The target was the homoprotocatechuate degradative operon repressor of Shigella flexneri.

Target sequence: MHDSLTIALLQAREAAMSYFRPIVKRHNLTEQQWRIVRILAESPSMDFHDLAYRACILRPSLTGILTRMERDGLVLRLKPINDQRKLYISLTKEGQALYNRAQTQIEEAYRQIEAQFTAEKMQQLTHLLEEFIALGNSRQEDIPGDNE

Starting minibinder sequence: SDVPLSVLNEDDQFVARRIRRGIRQAKAERARYSGEGDAKMAEKKAEEIRVHEGSLQVIEDYFRNQ

The two are predicted to dock like this:
Amino acid sequence: MHDSLTIALLQAREAAMSYFRPIVKRHNLTEQQWRIVRILAESPSMDFHDLAYRACILRPSLTGILTRMERDGLVLRLKPINDQRKLYISLTKEGQALYNRAQTQIEEAYRQIEAQFTAEKMQQLTHLLEEFIALGNSRQEDIPGDNE
Amino acid sequence: SDVPLSVLNEDDQFVARRIRRGIRQAKAERARYSGEGDAKMAEKKAEEIRVHEGSLQVIEDYFRNQ
């Protein structure tokens, strides 16, 4: 007999976000905007469809989110003159600085979690999640538009 | 409010430097995967390089047209 995996994952996500959400809110970011900043901090540029896939954000929603983030000076949208179907996203200097400030506090929150949960259990949990995600990616259809 | 030309150039310069560094890193990784015989990962890195080069070209074209 299996307990509900999907409910457990939702509850685990909310438990983790109880530590991180106050930090993200302090920097005037939504959770979705933080995911975008975090992903773009690790890659100097990314096409729109890949960003939507990695951030787990539907493309219509991502368009509006990026418009607001560009207005706020956090990202640049780079559209080739010769190919209107392409769109690349990069983090600005201010966006990178915001990531650096928030990430310092995020790392402290991880240390607080590890003080209670232990670093060993956190590492084991993270490795198992990565393995499970890799299994799901081999079976999961991409967000609409990613494979086309 | 209009973004001053100097601010726009500074942001574009910051992003361009990051992208150039990323291209160098991705090329080194592609070469490593090729040397290991991992054609799948080498092709993934080639796709990364194409995205970064495309992004850089947009920035460079923007500078040329100002």
């Amino acid at each position: 007999m299996h307990d509900s995996l999907t409910i457990a994952l939702l509850q685990a996500r909310e438990a983790a976000m109880s530590y991180f959400r106050p930090i993200v809110k302090r920097h005037n970011l939504t959770e979705q905007q933080w995911r975008i900043v975090r992903i773009l901090a690790e890659s100097p540029s990314m096409d729109f469809h890949d960003l939507a896939y990695r951030a787990c954000i539907l493309r219509p929603s991502l368009t509006g989110i990026l418009t607001r983030m560009e207005r706020d000076g956090l990202v640049l949208r780079l559209k080739p003159i010769n190919d209107q179907r392409k769109l690349y996203i990069s983090l600005t200097k201010e966006g990178q600085a915001l990531y650096n400030r928030a990430q310092t506090q995020i790392e402290e929150a991880y240390r607080q979690i590890e003080a209670q949960f232990t670093a060993e259990k956190m590492q084991q949990l993270t490795h198992l999640l990565e393995e499970f995600i890799a299994l799901g990616n081999s079976r999961q259809e991409d967000i609409p538009g990613d494979n086309e | 409010s209009d973004v001053p030309l100097s601010v726009l150039n500074e942001d574009d310069q910051f992003v361009a430097r990051r992208i150039r560094r990323g291209i160098r890193q991705a090329k080194a990784e592609r070469a490593r995967y090729s040397g290991e015989g991992d054609a799948k990962m080498a092709e993934k890195k080639a796709e990364e390089i194409r995205v970064h080069e495309g992004s850089l070209q947009v920035i460079e074209d923007y500078f040329r047209n100002q």

All structures and binding effects described here were computed, not measured, and should be read as predictions.

## Design 1

Mutating the binder's Ser55 to Ala, Val58 to Ala and Asp61 to Gln made predicted binding weaker than in the starting design, which remained the reference. All three positions lay in helix 2. Ala55 could not keep the serine's hydrogen bond to target Ser45, and the shorter Ala58 lost target Lys79 and Tyr88. Gln61 added hydrogen bonds to the target backbone at Lys79 and Ile81, apparently too little compensation.

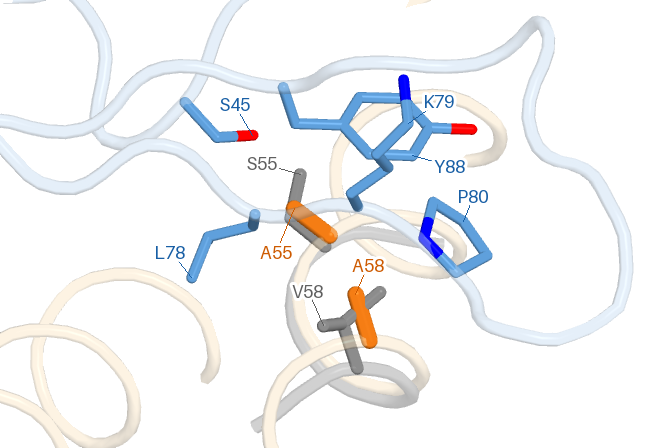
Val58 to Ala and Ser55 to Ala near target Ser45, Lys79 and Tyr88, with old side chains gray, new ones orange and target residues blue. The close-ups each come from a single predicted structure, whose polar contacts are dashed; the description keeps to bonds found in a majority of the models.

## Design 2

Compared with the reference, the binder carrying Phe14 to Leu and Glu47 to His showed little change in predicted affinity and was set aside. In helix 1, Phe14 had covered target Thr92, Lys93 and Gln96, whereas leucine reached only Lys93. In helix 2, His47 formed new hydrogen bonds to target Asp47 and Asp50. The loss and gain may have canceled.

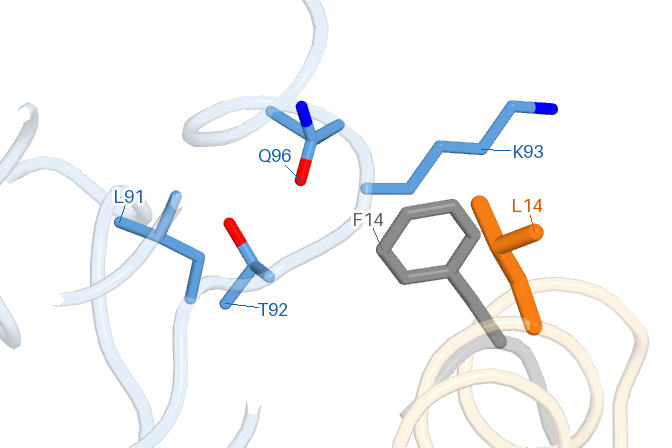
Phe14 to Leu beside target Thr92, Lys93 and Gln96.

## Design 3

In the variant with Phe14 to Asn, Arg18 to Asn and His52 to Gln, modeled binding was far weaker than in the reference. Arg18 had hydrogen-bonded to the target backbone at Leu40 and Ala41, His52 had engaged target Pro44 and Ser45, and Phe14 had supplied a broad packing surface. The variant could not be placed reliably on the target, so its new contacts were unknown.

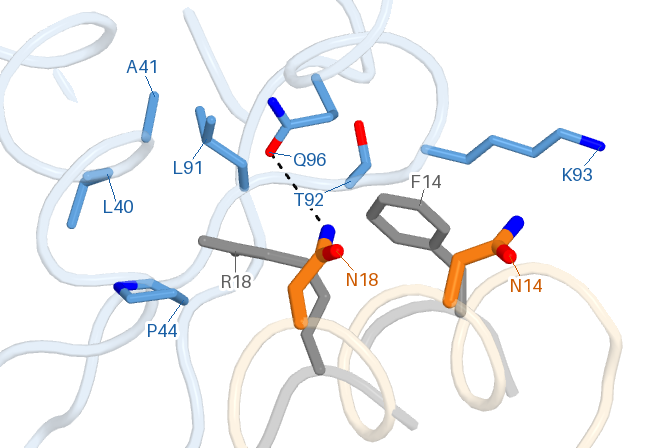
Arg18 to Asn and Phe14 to Asn, with target Leu40, Ala41, Thr92 and Lys93.

## Design 4

Ile19 to Ser with Asn65 to Lys was predicted to reduce affinity relative to the reference. Ser19 exchanged packing against the target loop at Pro44 and Ser45 for a hydrogen bond to Ser45, while binder His52 lost its own bond to that residue. Lys65 made fuller contact with target Ile81. The loop probably favored nonpolar cover from position 19.

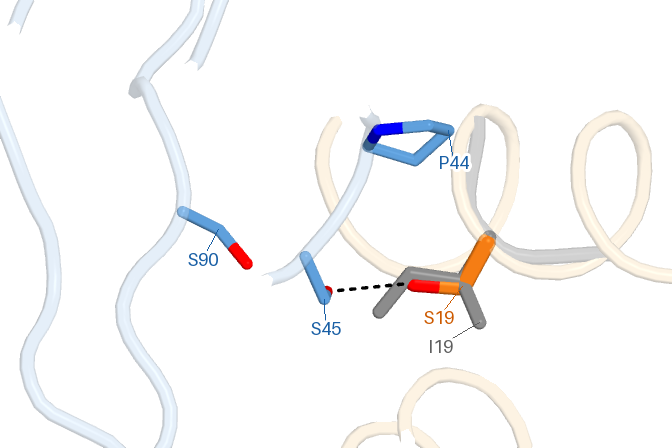
Ile19 to Ser near target Pro44, Ser45 and Ser90.

## Design 5

Ile19 to Tyr, Ser55 to Lys and Ile59 to Met together counted as a heavy loss for predicted binding. The original residues had contacted target Pro44, Ser45, Leu78 and Tyr88. Longer side chains may have crowded this surface, but no dependable model of the complex was available to check that explanation.

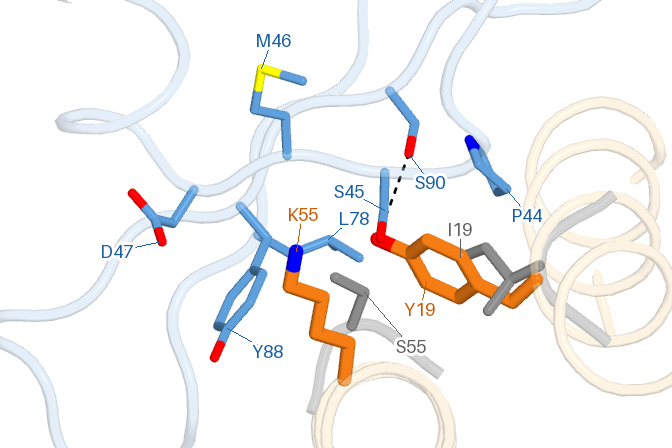
Ile19 to Tyr and Ser55 to Lys, with target Pro44, Ser45 and Tyr88.

## Design 6

Asp11 to Asn, Glu43 to Ala and Glu47 to His made predicted binding slightly stronger. Asn11, in helix 1, stayed against target Thr92 and added a hydrogen bond to the backbone of target Lys93; an amide can donate such a bond, as a carboxylate cannot. His47 bonded to target Asp50, plausibly suiting that acidic neighbor better than glutamate had. Position 43 made no lasting contact in either form. This design became the reference, carrying all three mutations forward.

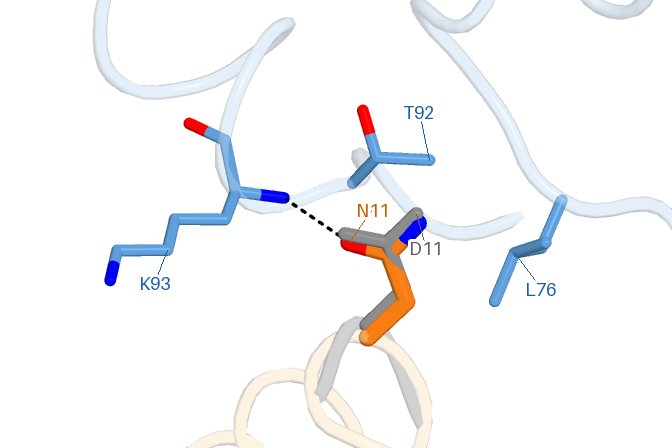
Asp11 to Asn beside target Leu76, Thr92 and Lys93.

## Design 7

Against the new reference, the binder carrying Phe14 to Ser and Val58 to Met showed a large loss of predicted affinity. Ser14 retained target Lys93 but gave up Thr92 and Gln96, while Met58 traded target Lys79 for Lys86. Leucine had shed the same contacts at position 14 in design 2 without an overall penalty, so serine's small, polar side chain or methionine's altered fit may have mattered more.

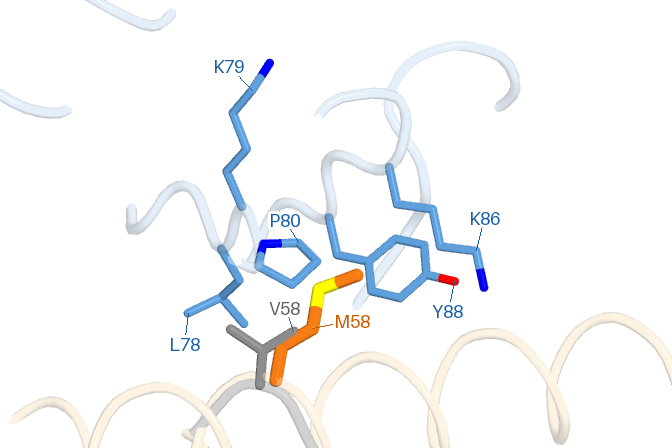
Val58 to Met among target Leu78, Lys79, Pro80, Lys86 and Tyr88.

## Design 8

With Ile19 to Met, His52 to Met and Ser55 to Tyr, the computed association was far weaker than in the reference. Met19 touched only target Pro44, and Met52 lost the hydrogen bond to target Ser45. Tyr55 made extensive contacts, including bonds to the target backbone at Met46 and Ile89, but binder Val15, His47 and Val51 each lost a partner. The large ring may have gained its contacts by displacing others.

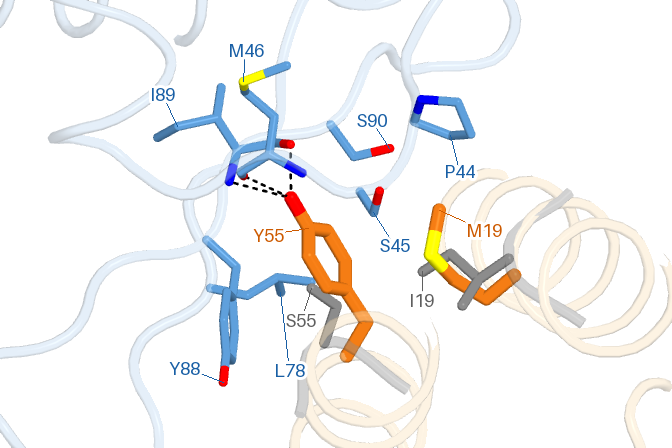
Ser55 to Tyr and Ile19 to Met near target Pro44, Met46, Tyr88 and Ile89.

## Design 9

Glu10 to Tyr, Val58 to Ala and Ile59 to Ala were predicted to reduce affinity sharply. Tyr10 replaced a salt bridge to target Lys93 with a hydrogen bond and packing. Ala58 lost target Tyr88, and Ala59 only grazed target Leu78. As in design 1, trimming branched side chains probably left the target's hydrophobic strand surface poorly covered.

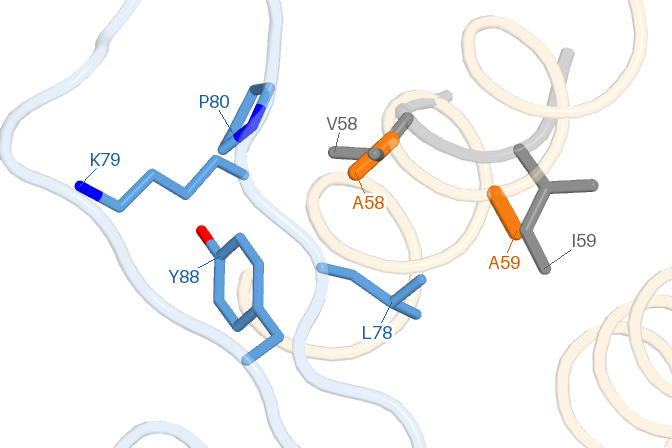
Val58 to Ala and Ile59 to Ala opposite target Leu78, Pro80 and Tyr88.

## Design 10

Glu10 to Asp with Ile19 to Leu was a narrow winner in predicted binding. The shorter Asp10 lost the salt bridge to target Lys93. Leu19 kept target Pro44 but left Ser45, which binder Val51 now contacted. These changes did not readily explain the gain, although they suggested that the salt bridge was dispensable. Both mutations entered the reference.

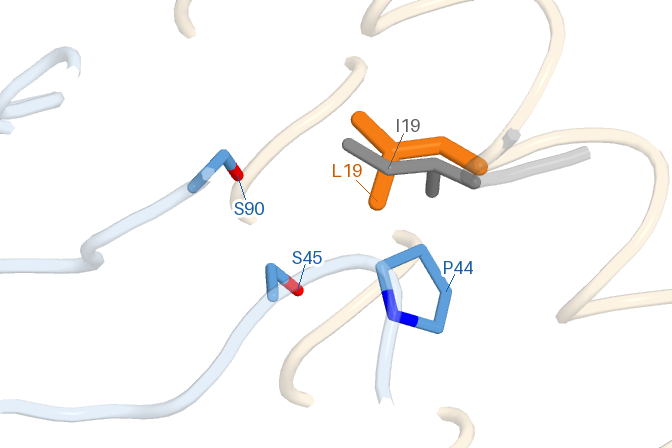
Ile19 to Leu near target Pro44, Ser45 and Ser90.

## Design 11

Asp12 to Val, Leu19 to Tyr and Val51 to Phe made predicted binding much weaker. Position 12 still only brushed target Leu76. Tyr19 reached target Ser45 and Ser90, and Phe51 reached target Asp47, but binder His47 and His52 lost their hydrogen bonds to target Asp50 and Ser45, respectively. Aromatic bulk against this loop seemed to disturb the neighboring polar contacts.

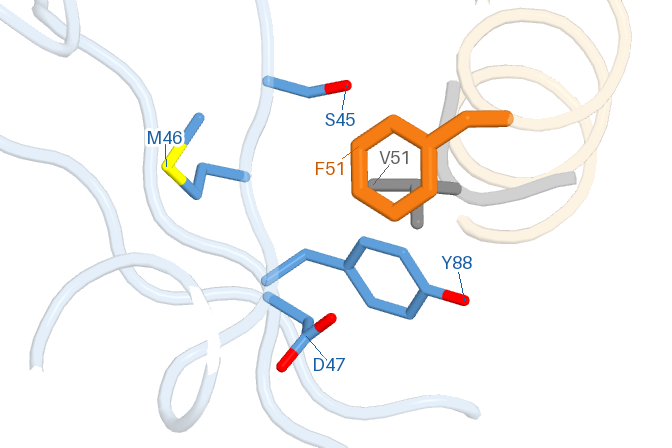
Val51 to Phe beside target Ser45, Met46, Asp47 and Tyr88.

## Design 12

Relative to the reference, the binder carrying Arg18 to Thr and Asp61 to Val showed a steep fall in computed affinity. Thr18 still touched target Pro44 but was presumably too short to bond to the target backbone at Leu40 and Ala41. Val61 lay against target Ile81, as the aspartate had, while nearby binder Val58 lost target Lys79, Pro80 and Tyr88. Both helices had thus given up contacts.

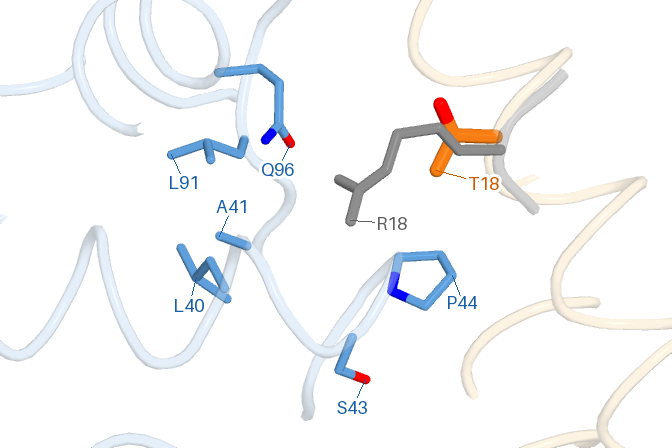
Arg18 to Thr near target Leu40, Ala41 and Pro44.

## Design 13

In the variant with Leu19 to Ile, Ser55 to Ala and Tyr62 to Lys, modeled binding was about as strong as in the reference, which was retained. Ile19 regained contact with target Ser45. Ala55 stayed against target Tyr88 without bonding to Ser45, and Lys62 lost the tyrosine's bond to the backbone of target Lys79. Neither hydrogen bond appeared essential, which made Ala55 a less likely cause of the loss in design 1.

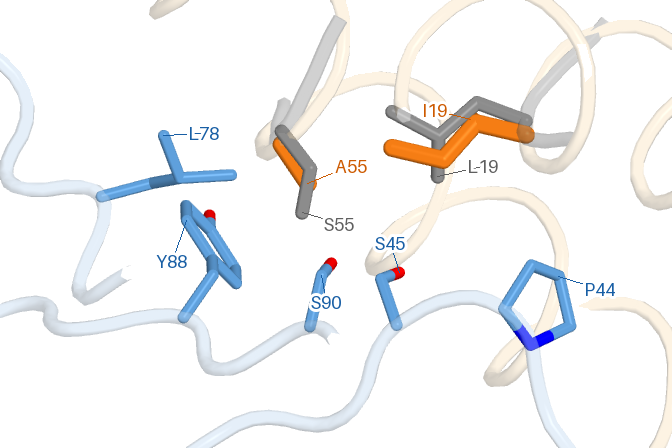
Ser55 to Ala and Leu19 to Ile, with target Pro44, Ser45 and Tyr88.

## Design 14

Asn11 to His, His47 to Asn and Gly54 to Tyr were predicted to lower affinity greatly. His11 bonded to target Glu94 instead of the Lys93 backbone, and Asn47 lost the histidine's bonds to target Asp47 and Asp50. Tyr54 settled on target Tyr88 while binder Ser55 and Val58 came away from it, suggesting that glycine had allowed helix 2 to approach closely.

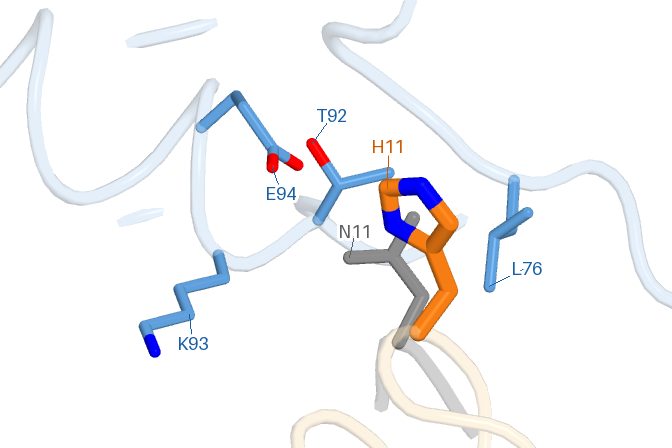
Asn11 to His beside target Thr92, Lys93 and Glu94.

## Design 15

Asn11 to Gln, Phe14 to Leu and Arg18 to Ile formed a losing combination for predicted binding. The binder adopted a different placement, with Gln11 bonded to the backbone of target Ser45, Leu14 against target Tyr88, and Ile18 against target Leu78 and Pro80. Helix 1 thus occupied surface previously covered by helix 2, perhaps because it had lost the side chains that set its position.

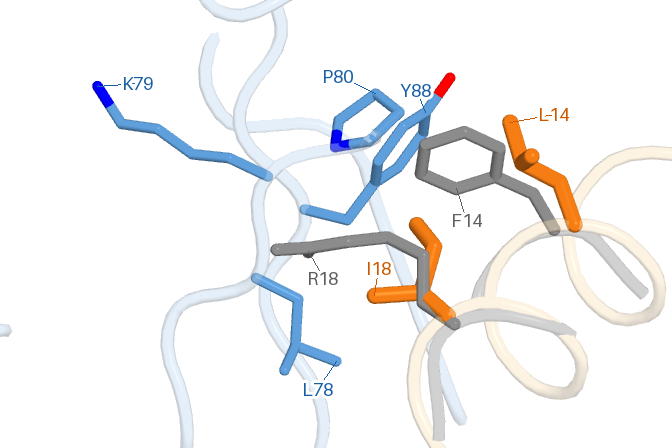
Arg18 to Ile and Phe14 to Leu near target Leu78, Pro80 and Tyr88, with the old binder superimposed on the new placement.

## Design 16

Asn11 to Ser, Val51 to Trp and Tyr62 to Glu made computed binding far weaker. Ser11 and Glu62 lost the hydrogen bonds to the target backbone at Lys93 and Lys79, respectively. Trp51 extended to target Asp47 and Asp50, but binder Val15 and Val58 lost packing on the target strands. As in design 11, a large ring at position 51 may have unsettled the surrounding fit.

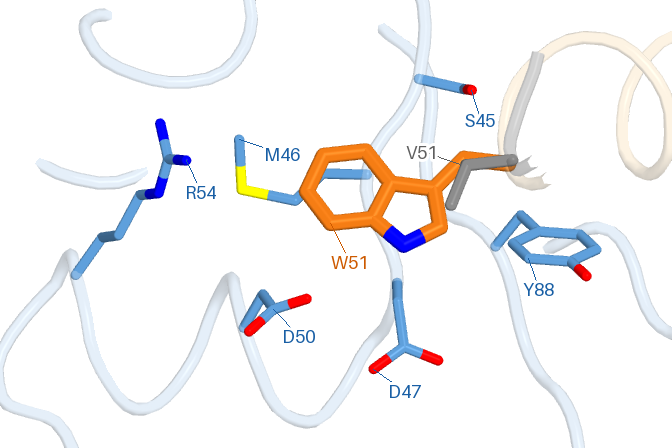
Val51 to Trp among target Met46, Asp47, Asp50 and Tyr88.

## Design 17

Compared with the reference, the binder carrying Asp12 to Tyr, Val15 to Ala and Ser55 to Ala showed a gain in predicted affinity. Asp12 had scarcely reached target Leu76, whereas Tyr12 covered both Leu76 and Leu78. Ala15, one helical turn away, kept only light contacts, and Ala55 retained target Tyr88 without the Ser45 bond. Aromatic packing on the two leucines was the likeliest benefit, possibly with Ala15 making room, but no variant separated their effects. All three mutations entered the reference.

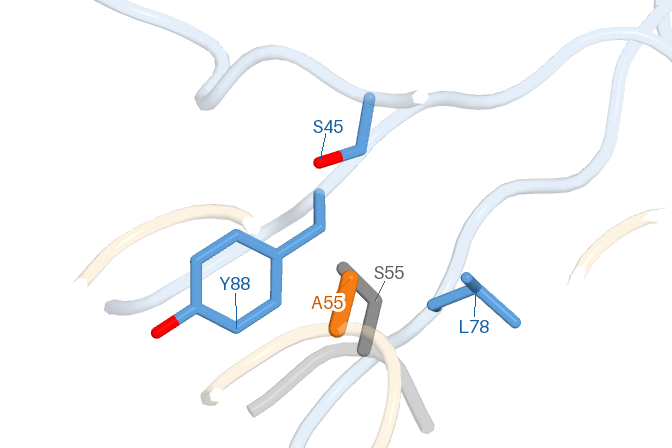
Ser55 to Ala near target Ser45, Leu78 and Tyr88.

## Design 18

With Arg18 to Phe and Gly54 to Phe, the modeled interaction was far weaker than in the reference. Phe18 preserved packing on target Pro44 but had no side-chain donor for the target backbone at Leu40 and Ala41. Phe54 contacted target Tyr88 as binder Val58 lost it, echoing design 14. New contacts between binder Ser1 and target Arg71 evidently did not compensate.

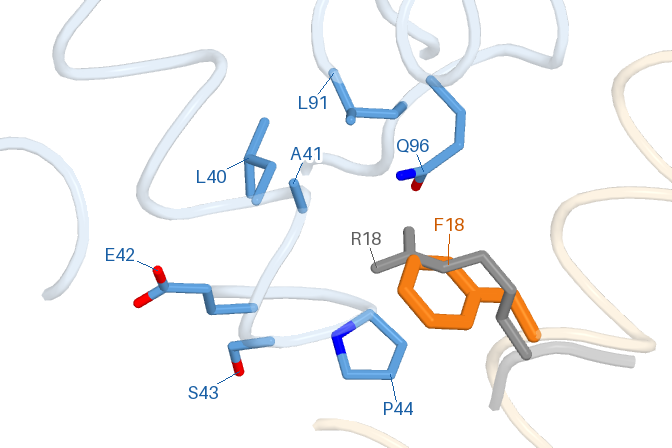
Arg18 to Phe near target Leu40, Ala41 and Pro44.

## What the predictions favored

Design 17 was the best overall, with a confidently modeled interface and far better predicted binding than the start. It carried Glu10 to Asp, Asp11 to Asn, Asp12 to Tyr, Val15 to Ala, Ile19 to Leu, Glu43 to Ala, Glu47 to His and Ser55 to Ala.

Final sequence: SDVPLSVLNDNYQFAARRLRRGIRQAKAERARYSGEGDAKMAAKKAHEIRVHEGALQVIEDYFRNQ

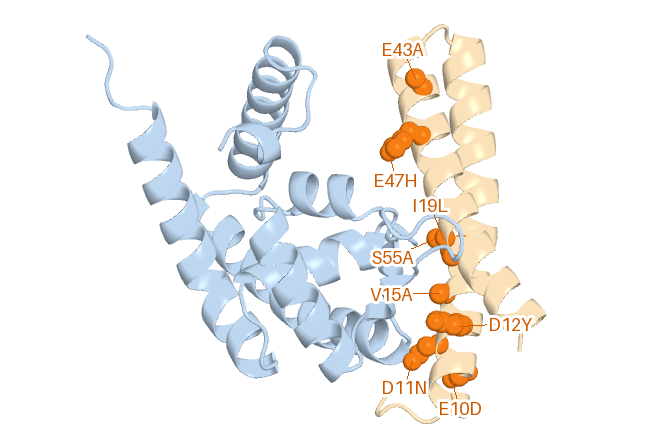
The final complex, with the target pale blue, the binder pale orange and side chains that differ from the start as orange spheres.

Because mutations always came in groups, the preferences at single positions were inferred. On binder helix 1, the predictions favored Arg18 and Asn11 for hydrogen bonds to the target backbone, Phe14 over target Thr92, Lys93 and Gln96, and leucine or isoleucine at position 19 against target Pro44. Tyr12, accompanied by a small Ala15, suited target Leu76 and Leu78.

On helix 2, they favored His47 and His52 as hydrogen-bond partners for target Asp50 and Ser45, and branched hydrophobic residues at positions 51, 58 and 59 across target Met46, Leu78, Pro80 and Tyr88. Beside target Tyr88, small residues fared best: glycine at position 54 and alanine or serine at 55.

The changes to avoid were replacing binder Arg18, trimming Val58 or Ile59, and introducing bulky side chains at positions 19, 51, 54 or 55, where added contacts repeatedly came with the loss of existing ones and with weaker predicted binding.